The target is a lipocalin/cytosolic fatty-acid binding domain-containing protein from Euechinoidea.

Target sequence: MASPDFVGTYLLAKSEKFDEFMCALGVNFFLRKMGNQVTPELTIANKGDHYTFTSVSTFKTTTLEFDVGKEFETTTPDGRKVKSTVCVEDGKLVQKESTIGSAGDGKDCTYIRELEGSNKDLKVTCLLKDIECIRLYKRTSPLS

Starting minibinder sequence: EFLAMVKAIVSPNPKVRKEAARIFRVIFGKRDPIEAALEYPEMREFLKDPENREKFKEAMREV

Predicted starting complex, target first:
Amino acid sequence: MASPDFVGTYLLAKSEKFDEFMCALGVNFFLRKMGNQVTPELTIANKGDHYTFTSVSTFKTTTLEFDVGKEFETTTPDGRKVKSTVCVEDGKLVQKESTIGSAGDGKDCTYIRELEGSNKDLKVTCLLKDIECIRLYKRTSPLS
Amino acid sequence: EFLAMVKAIVSPNPKVRKEAARIFRVIFGKRDPIEAALEYPEMREFLKDPENREKFKEAMREV
């Protein structure tokens, strides 16, 4: 199935259970308080199966690059070294990660990215154990 | 990551400083910023430098 057009710029507008999600990842209290306050802007671009995610906040810019279906290594914002694969499932980008090194540390996350509504806003579902964190981004770039 | 967020309060970029101060104010509420910040080990280390302490106080005064 061809993926929807995720290309665009999105501004974080709402988070649900993000503090709980970060806590389960071992993020300390002060960093969680700061993390709950930042509102990053995410830019998604792709050429074919190659994607670039650029997240910009007041404090830093981070970039993630990957090819759909090809495993890649990266460091998470909370400092874990992970292997990730992103696949298209039912028009959604589903990213599954596992921590490099220690198997079964209980911090393997799944991120599901999908477009919502006629405005094509971005919904990111972050799964860890029994925690379902929702981060809603409003599209700030024109459609098409 | 962690240190970059703490150091943002003394950034030469006024937009970065103001946003960092706003976030610290939300975290600390109406409490005295120095007293509240000293509850966190990372802030205690940062504030050992008197120049950092004065810049922190100045930035927090503006919010």

All structures and binding outcomes here are computed predictions, not experimental measurements.

The first design makes the substitution A20Q in helix 2 of the binder, where alanine rests against target F59. It ranks worse than the starting sequence, which remains the parent. The variant cannot be placed reliably on the target. A long, polar glutamine is probably a poor match for a close approach to an aromatic ring.

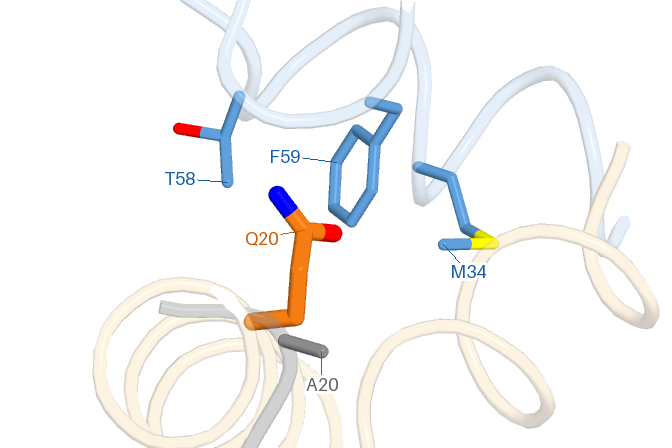
A20Q, with the variant laid onto the parent's pose, is shown near target M34, T58 and F59, with the old side chain gray, the new one orange and target residues blue. Here and below, any dashes link polar atoms that lie close in one sampled model; a bond that most other predictions lack is treated as absent in the text.

F28M, also in helix 2, replaces a phenylalanine that only grazes target F30. The modelled interaction gets weaker, and the parent is kept. No dependable pose emerges. So marginal a contact hardly explains the loss, although the ring may help support the binder's own fold.

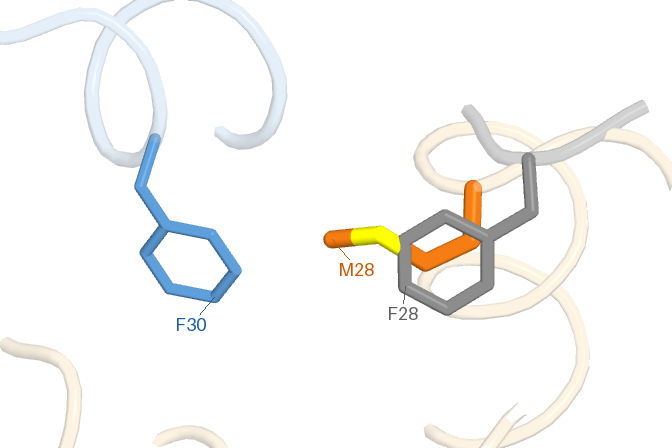
F28M is shown with target F30.

The next design pairs F2A with I27V. Binder F2, in the N-terminal loop, touches target F30 and L31, while I27 in helix 2 meets target K33 and M34. The ranking is essentially unchanged, and neither substitution is adopted. A2 retains F30, and V27 touches F30 and K33. Binder R22 gains a hydrogen bond to target Q37, but binder F24 loses target F30 and binder Y40 loses target F29. These gains and losses may roughly cancel.

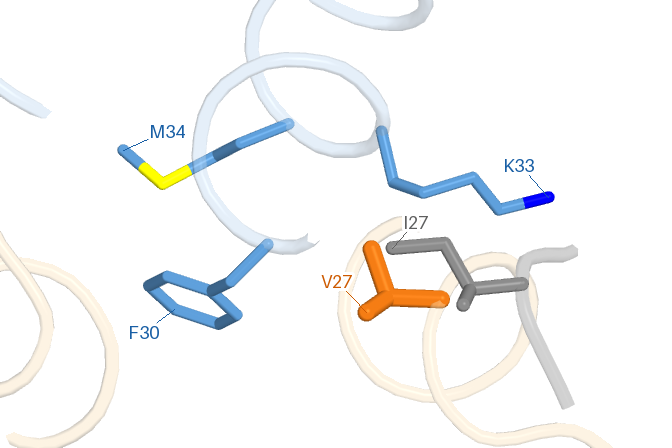
I27V is shown with target F30, K33 and M34.

A20P puts proline in place of the alanine beside target F59. This is expected to reduce affinity, so alanine stays. The binding arrangement becomes uncertain. Proline lacks the backbone NH needed for helical hydrogen bonding and probably distorts helix 2.

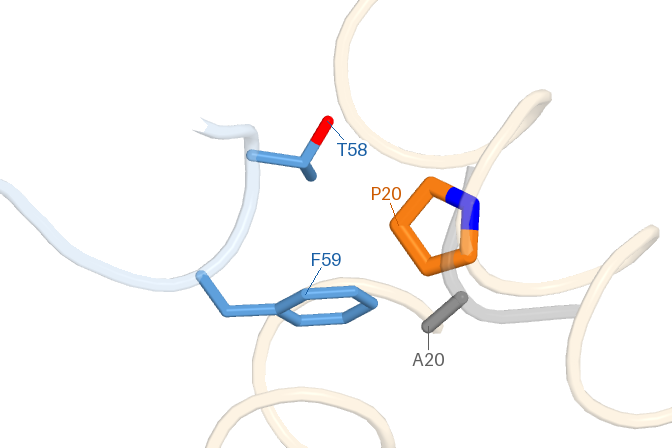
A20P is shown with target T58 and F59.

F2H and E42I are made together. Binder F2 lies against target F30 and L31, and E42, in helix 4, hydrogen-bonds to target N28. The design ranks better and becomes the parent. H2 keeps only L31, while I42 trades the hydrogen bond for contact with F30 and L31. Binder V6 now reaches target F30, and binder I23 reaches target M34. Covering hydrophobic side chains with isoleucine may be worth more than an exposed hydrogen bond, but the two substitutions cannot be credited separately.

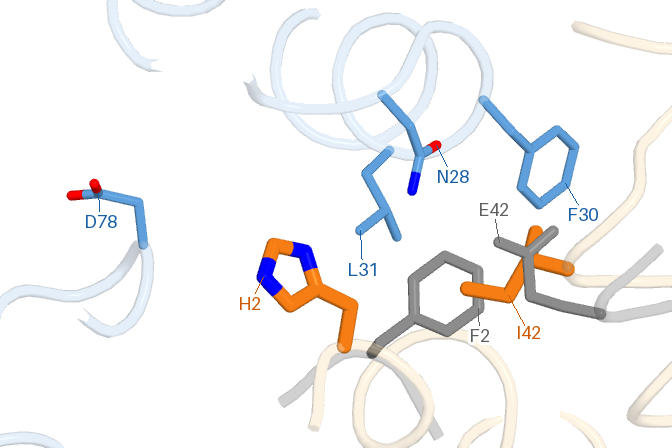
F2H and E42I are shown with target N28, F30, L31 and D78.

E19D shortens a helix 2 glutamate that now touches target T58 and F59. It is predicted to diminish binding and is dropped. D19 reaches only T58. Binder M5 gains target L31, but binder V16, A20 and I23 lose target T58, F59 and M34, respectively. The charge is the same, so the likely causes are aspartate's shorter reach and poorer fit to a helix.

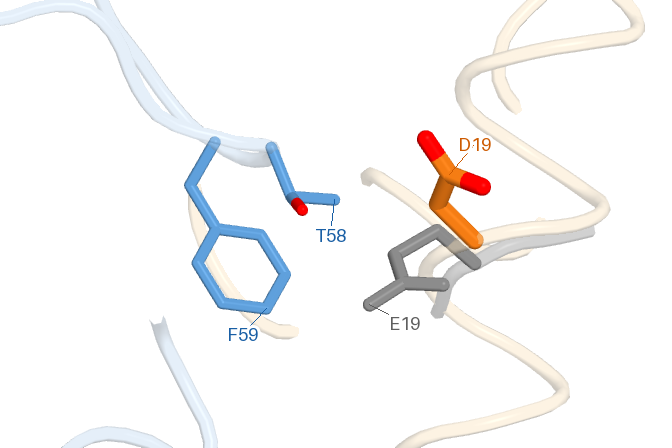
E19D is shown with target T58 and F59.

Y40N changes a binder loop tyrosine that lies against target F29 and F30. The design ranks lower, and the parent stands. N40 touches F30 alone. Binder E1 picks up target P77, but binder V16, A20 and I42 lose target T58, F59 and F30, respectively. A small amide probably cannot replace the broad surface that tyrosine offers to the phenylalanines.

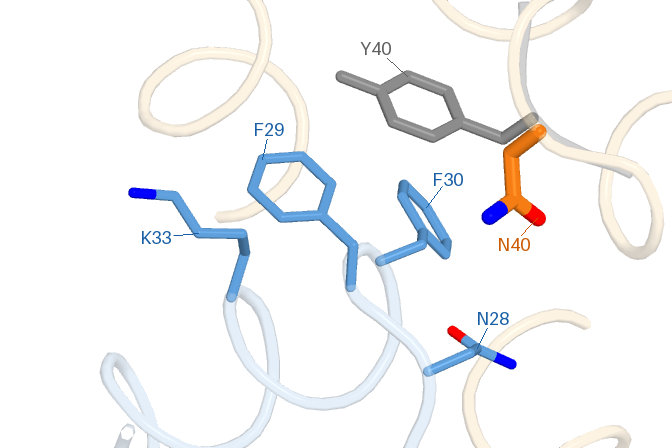
Y40N is shown with target N28, F29, F30 and K33.

With A20V, the alanine facing target F59 becomes valine. The modelled interaction gets stronger, and this design is the new parent. V20 still contacts F59, while binder M5 gains target L31 and binder V16 loses target T58. Valine plausibly fills the space beside the ring more fully, without glutamine's length and polarity or proline's disruption of the backbone.

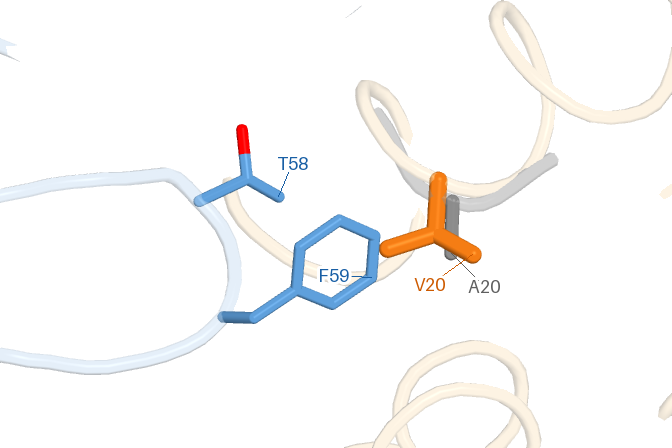
A20V is shown with target T58 and F59.

Y40T replaces the loop tyrosine, which in this parent spans target F29, F30 and K33. The design ranks far worse and is discarded. Its position on the target is unresolved. Like asparagine, threonine is small and polar, which suggests that a hydroxyl group is no substitute for the aromatic ring.

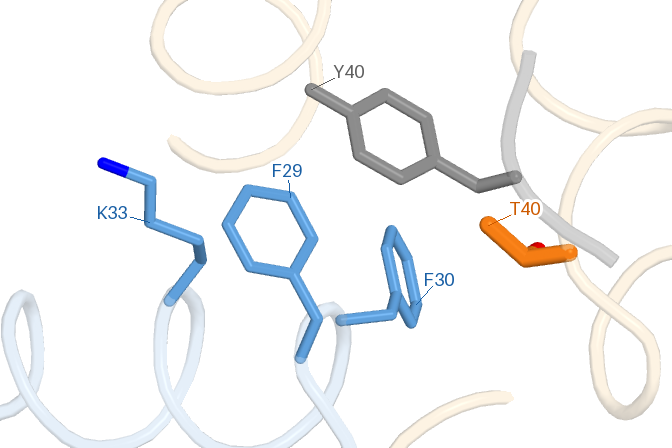
Y40T is shown with target F29, F30 and K33.

R22N and F24M both alter helix 2, where R22 just brushes target Q37 and F24 sits against target F30 and M34. Together they are expected to reduce affinity, and neither is kept. N22 has no consistent target contact, M24 retains both partners, and binder V26 loses Q37. Poorer coverage of Q37 or the loss of a rigid ring could be responsible.

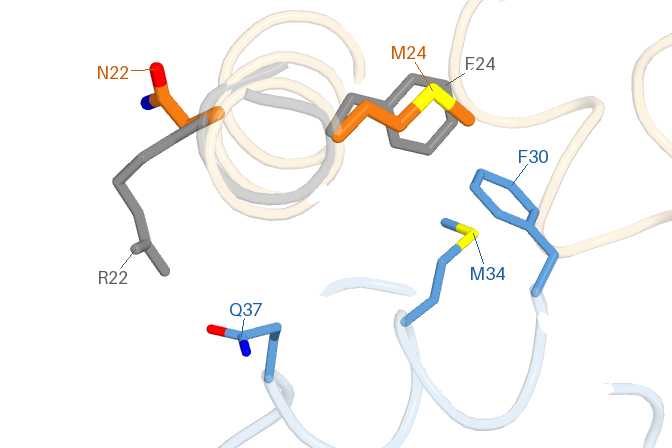
F24M and R22N are shown with target F30, M34 and Q37.

Another helix 2 pair is V20W with I23H. V20 contacts target F59, and I23 bridges target M34, Q37 and F59. The modelled interaction gets much weaker, leaving the parent in place. The prediction finds no convincing way to dock the variant. Tryptophan may crowd F59, and histidine brings polarity to a largely hydrophobic contact, so either could be at fault.

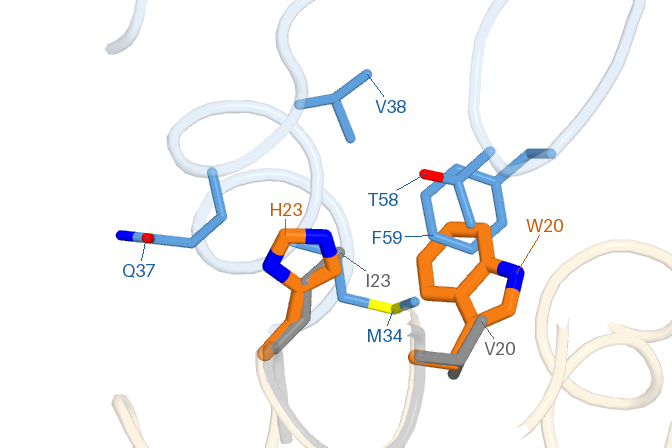
I23H and V20W, with the variant laid onto the parent's pose, are shown near target M34, Q37, V38, T58 and F59.

V26A trims a helix 2 valine that leans against target Q37. The design ranks worse, so valine is retained. A26 makes only glancing contact with Q37. The missing methyl groups probably served to cover the glutamine side chain, since even a polar residue has carbon atoms to pack against.

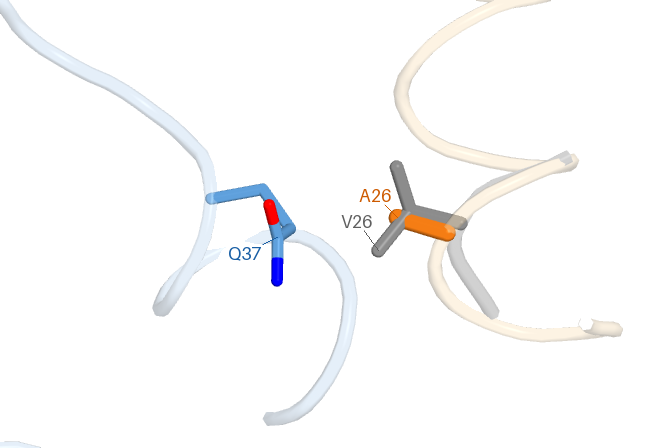
V26A is shown with target Q37.

E1D changes the binder's first residue, which has no persistent contact with the target. It is predicted to boost binding and is carried forward into a new parent. D1 also stays clear of the target, and binder H2 loses its contact with target L31. The contacts do not explain this gain.

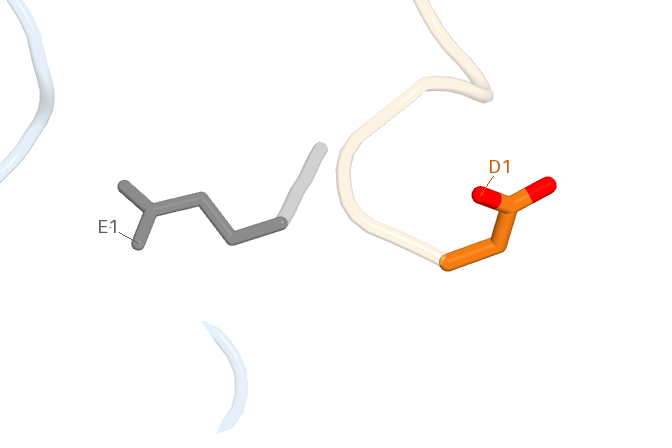
E1D is shown with the old binder laid onto the new pose and no target residue close enough to be drawn.

F24D substitutes aspartate for the helix 2 phenylalanine that meets target F30 and M34. The design ranks much lower and is set aside. No trustworthy complex is obtained. Removing the ring and placing a charge against two hydrophobic side chains is probably costly, and may also destabilize the binder.

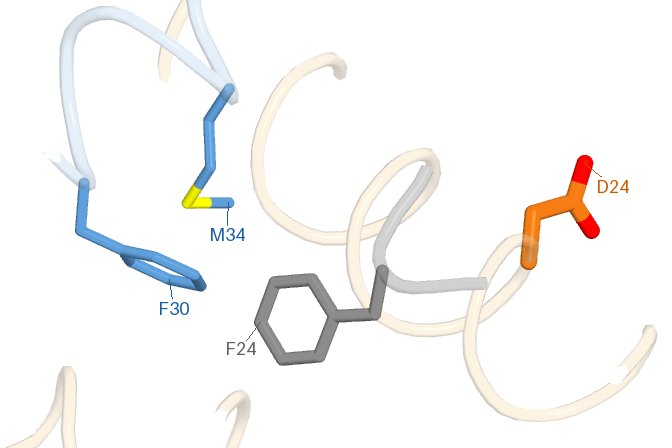
F24D, with the variant laid onto the parent's pose, is shown near target F30 and M34.

M5V is combined with Y40D. Binder M5, in helix 1, touches target L31, M34 and F59, while Y40 covers target F29, F30 and K33. The pair is expected to reduce affinity sharply, and the parent is unchanged. V5 keeps methionine's partners, but D40 keeps only F30. Binder H2 regains L31, while binder V6, I27 and I42 all lose F30. The earlier substitutions at position 40 make the missing tyrosine the likelier cause, though M5V may contribute.

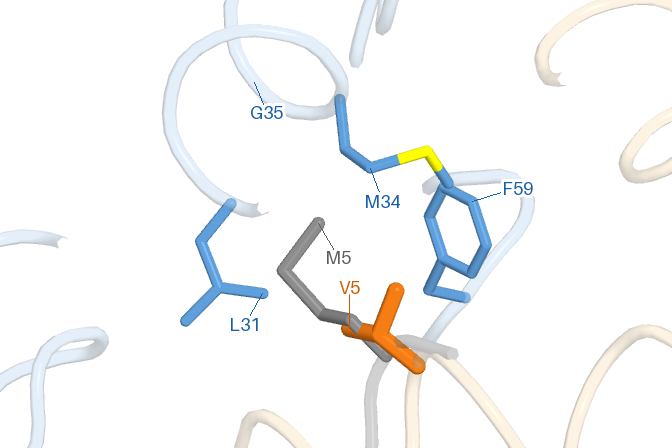
M5V is shown with target L31, M34, G35 and F59.

V20Y and I42T replace the valine against target F59 and the isoleucine against target F30 and L31. This design ranks far lower and is not adopted. Its binding mode is left undetermined. Tyrosine may be too bulky for position 20, and threonine offers less hydrophobic surface at position 42, but their effects cannot be separated.

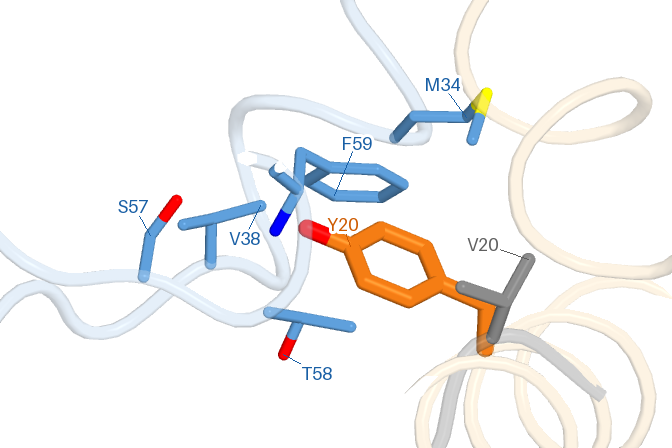
V20Y, with the variant laid onto the parent's pose, is shown near target M34, V38, S57, T58 and F59.

The best design overall carries E1D, F2H, A20V and E42I. It ranks far better than the starting minibinder, and its interface is predicted with confidence.

Final sequence: DHLAMVKAIVSPNPKVRKEVARIFRVIFGKRDPIEAALEYPIMREFLKDPENREKFKEAMREV

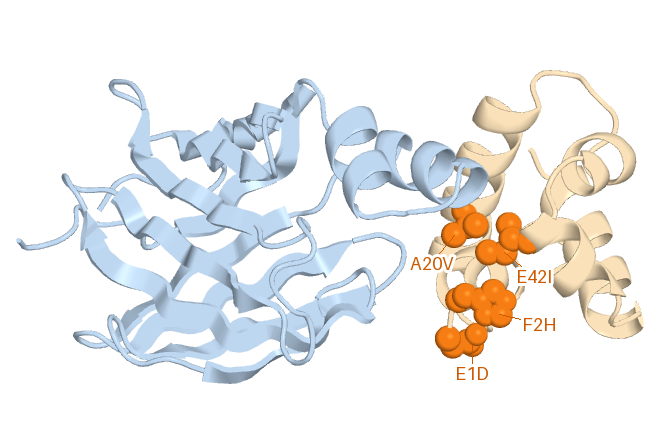
The whole final complex is shown with the target pale blue, the binder pale orange and the side chains that differ from the start as orange spheres.

For this target, the predictions favor hydrophobic coverage of the helix bearing F29, F30, L31 and M34, and of the nearby loop residue F59. Target F30 is the hub, surrounded by binder V6, F24, I27, F28, Y40, I42 and M43. Binder M5 and I23 link target M34 to F59, which binder A8 and V20 also touch.

On the binder, the preferred side chains are aromatic at 24, 28 and especially 40, and compact and nonpolar at 20, where valine does best of those tried. Isoleucine appears to suit 42, although it arrives together with H2. At the edges, reach seems to matter: glutamate is favored over aspartate at 19, by target T58, and valine over alanine at 26, by target Q37. Aspartate is favored at position 1 for no evident structural reason.

The predictions argue against small polar or charged residues at 24 and 40, and against glutamine or proline at 20. Large aromatics at 20, histidine at 23 and threonine at 42 are also suspect, though each appears only alongside another substitution.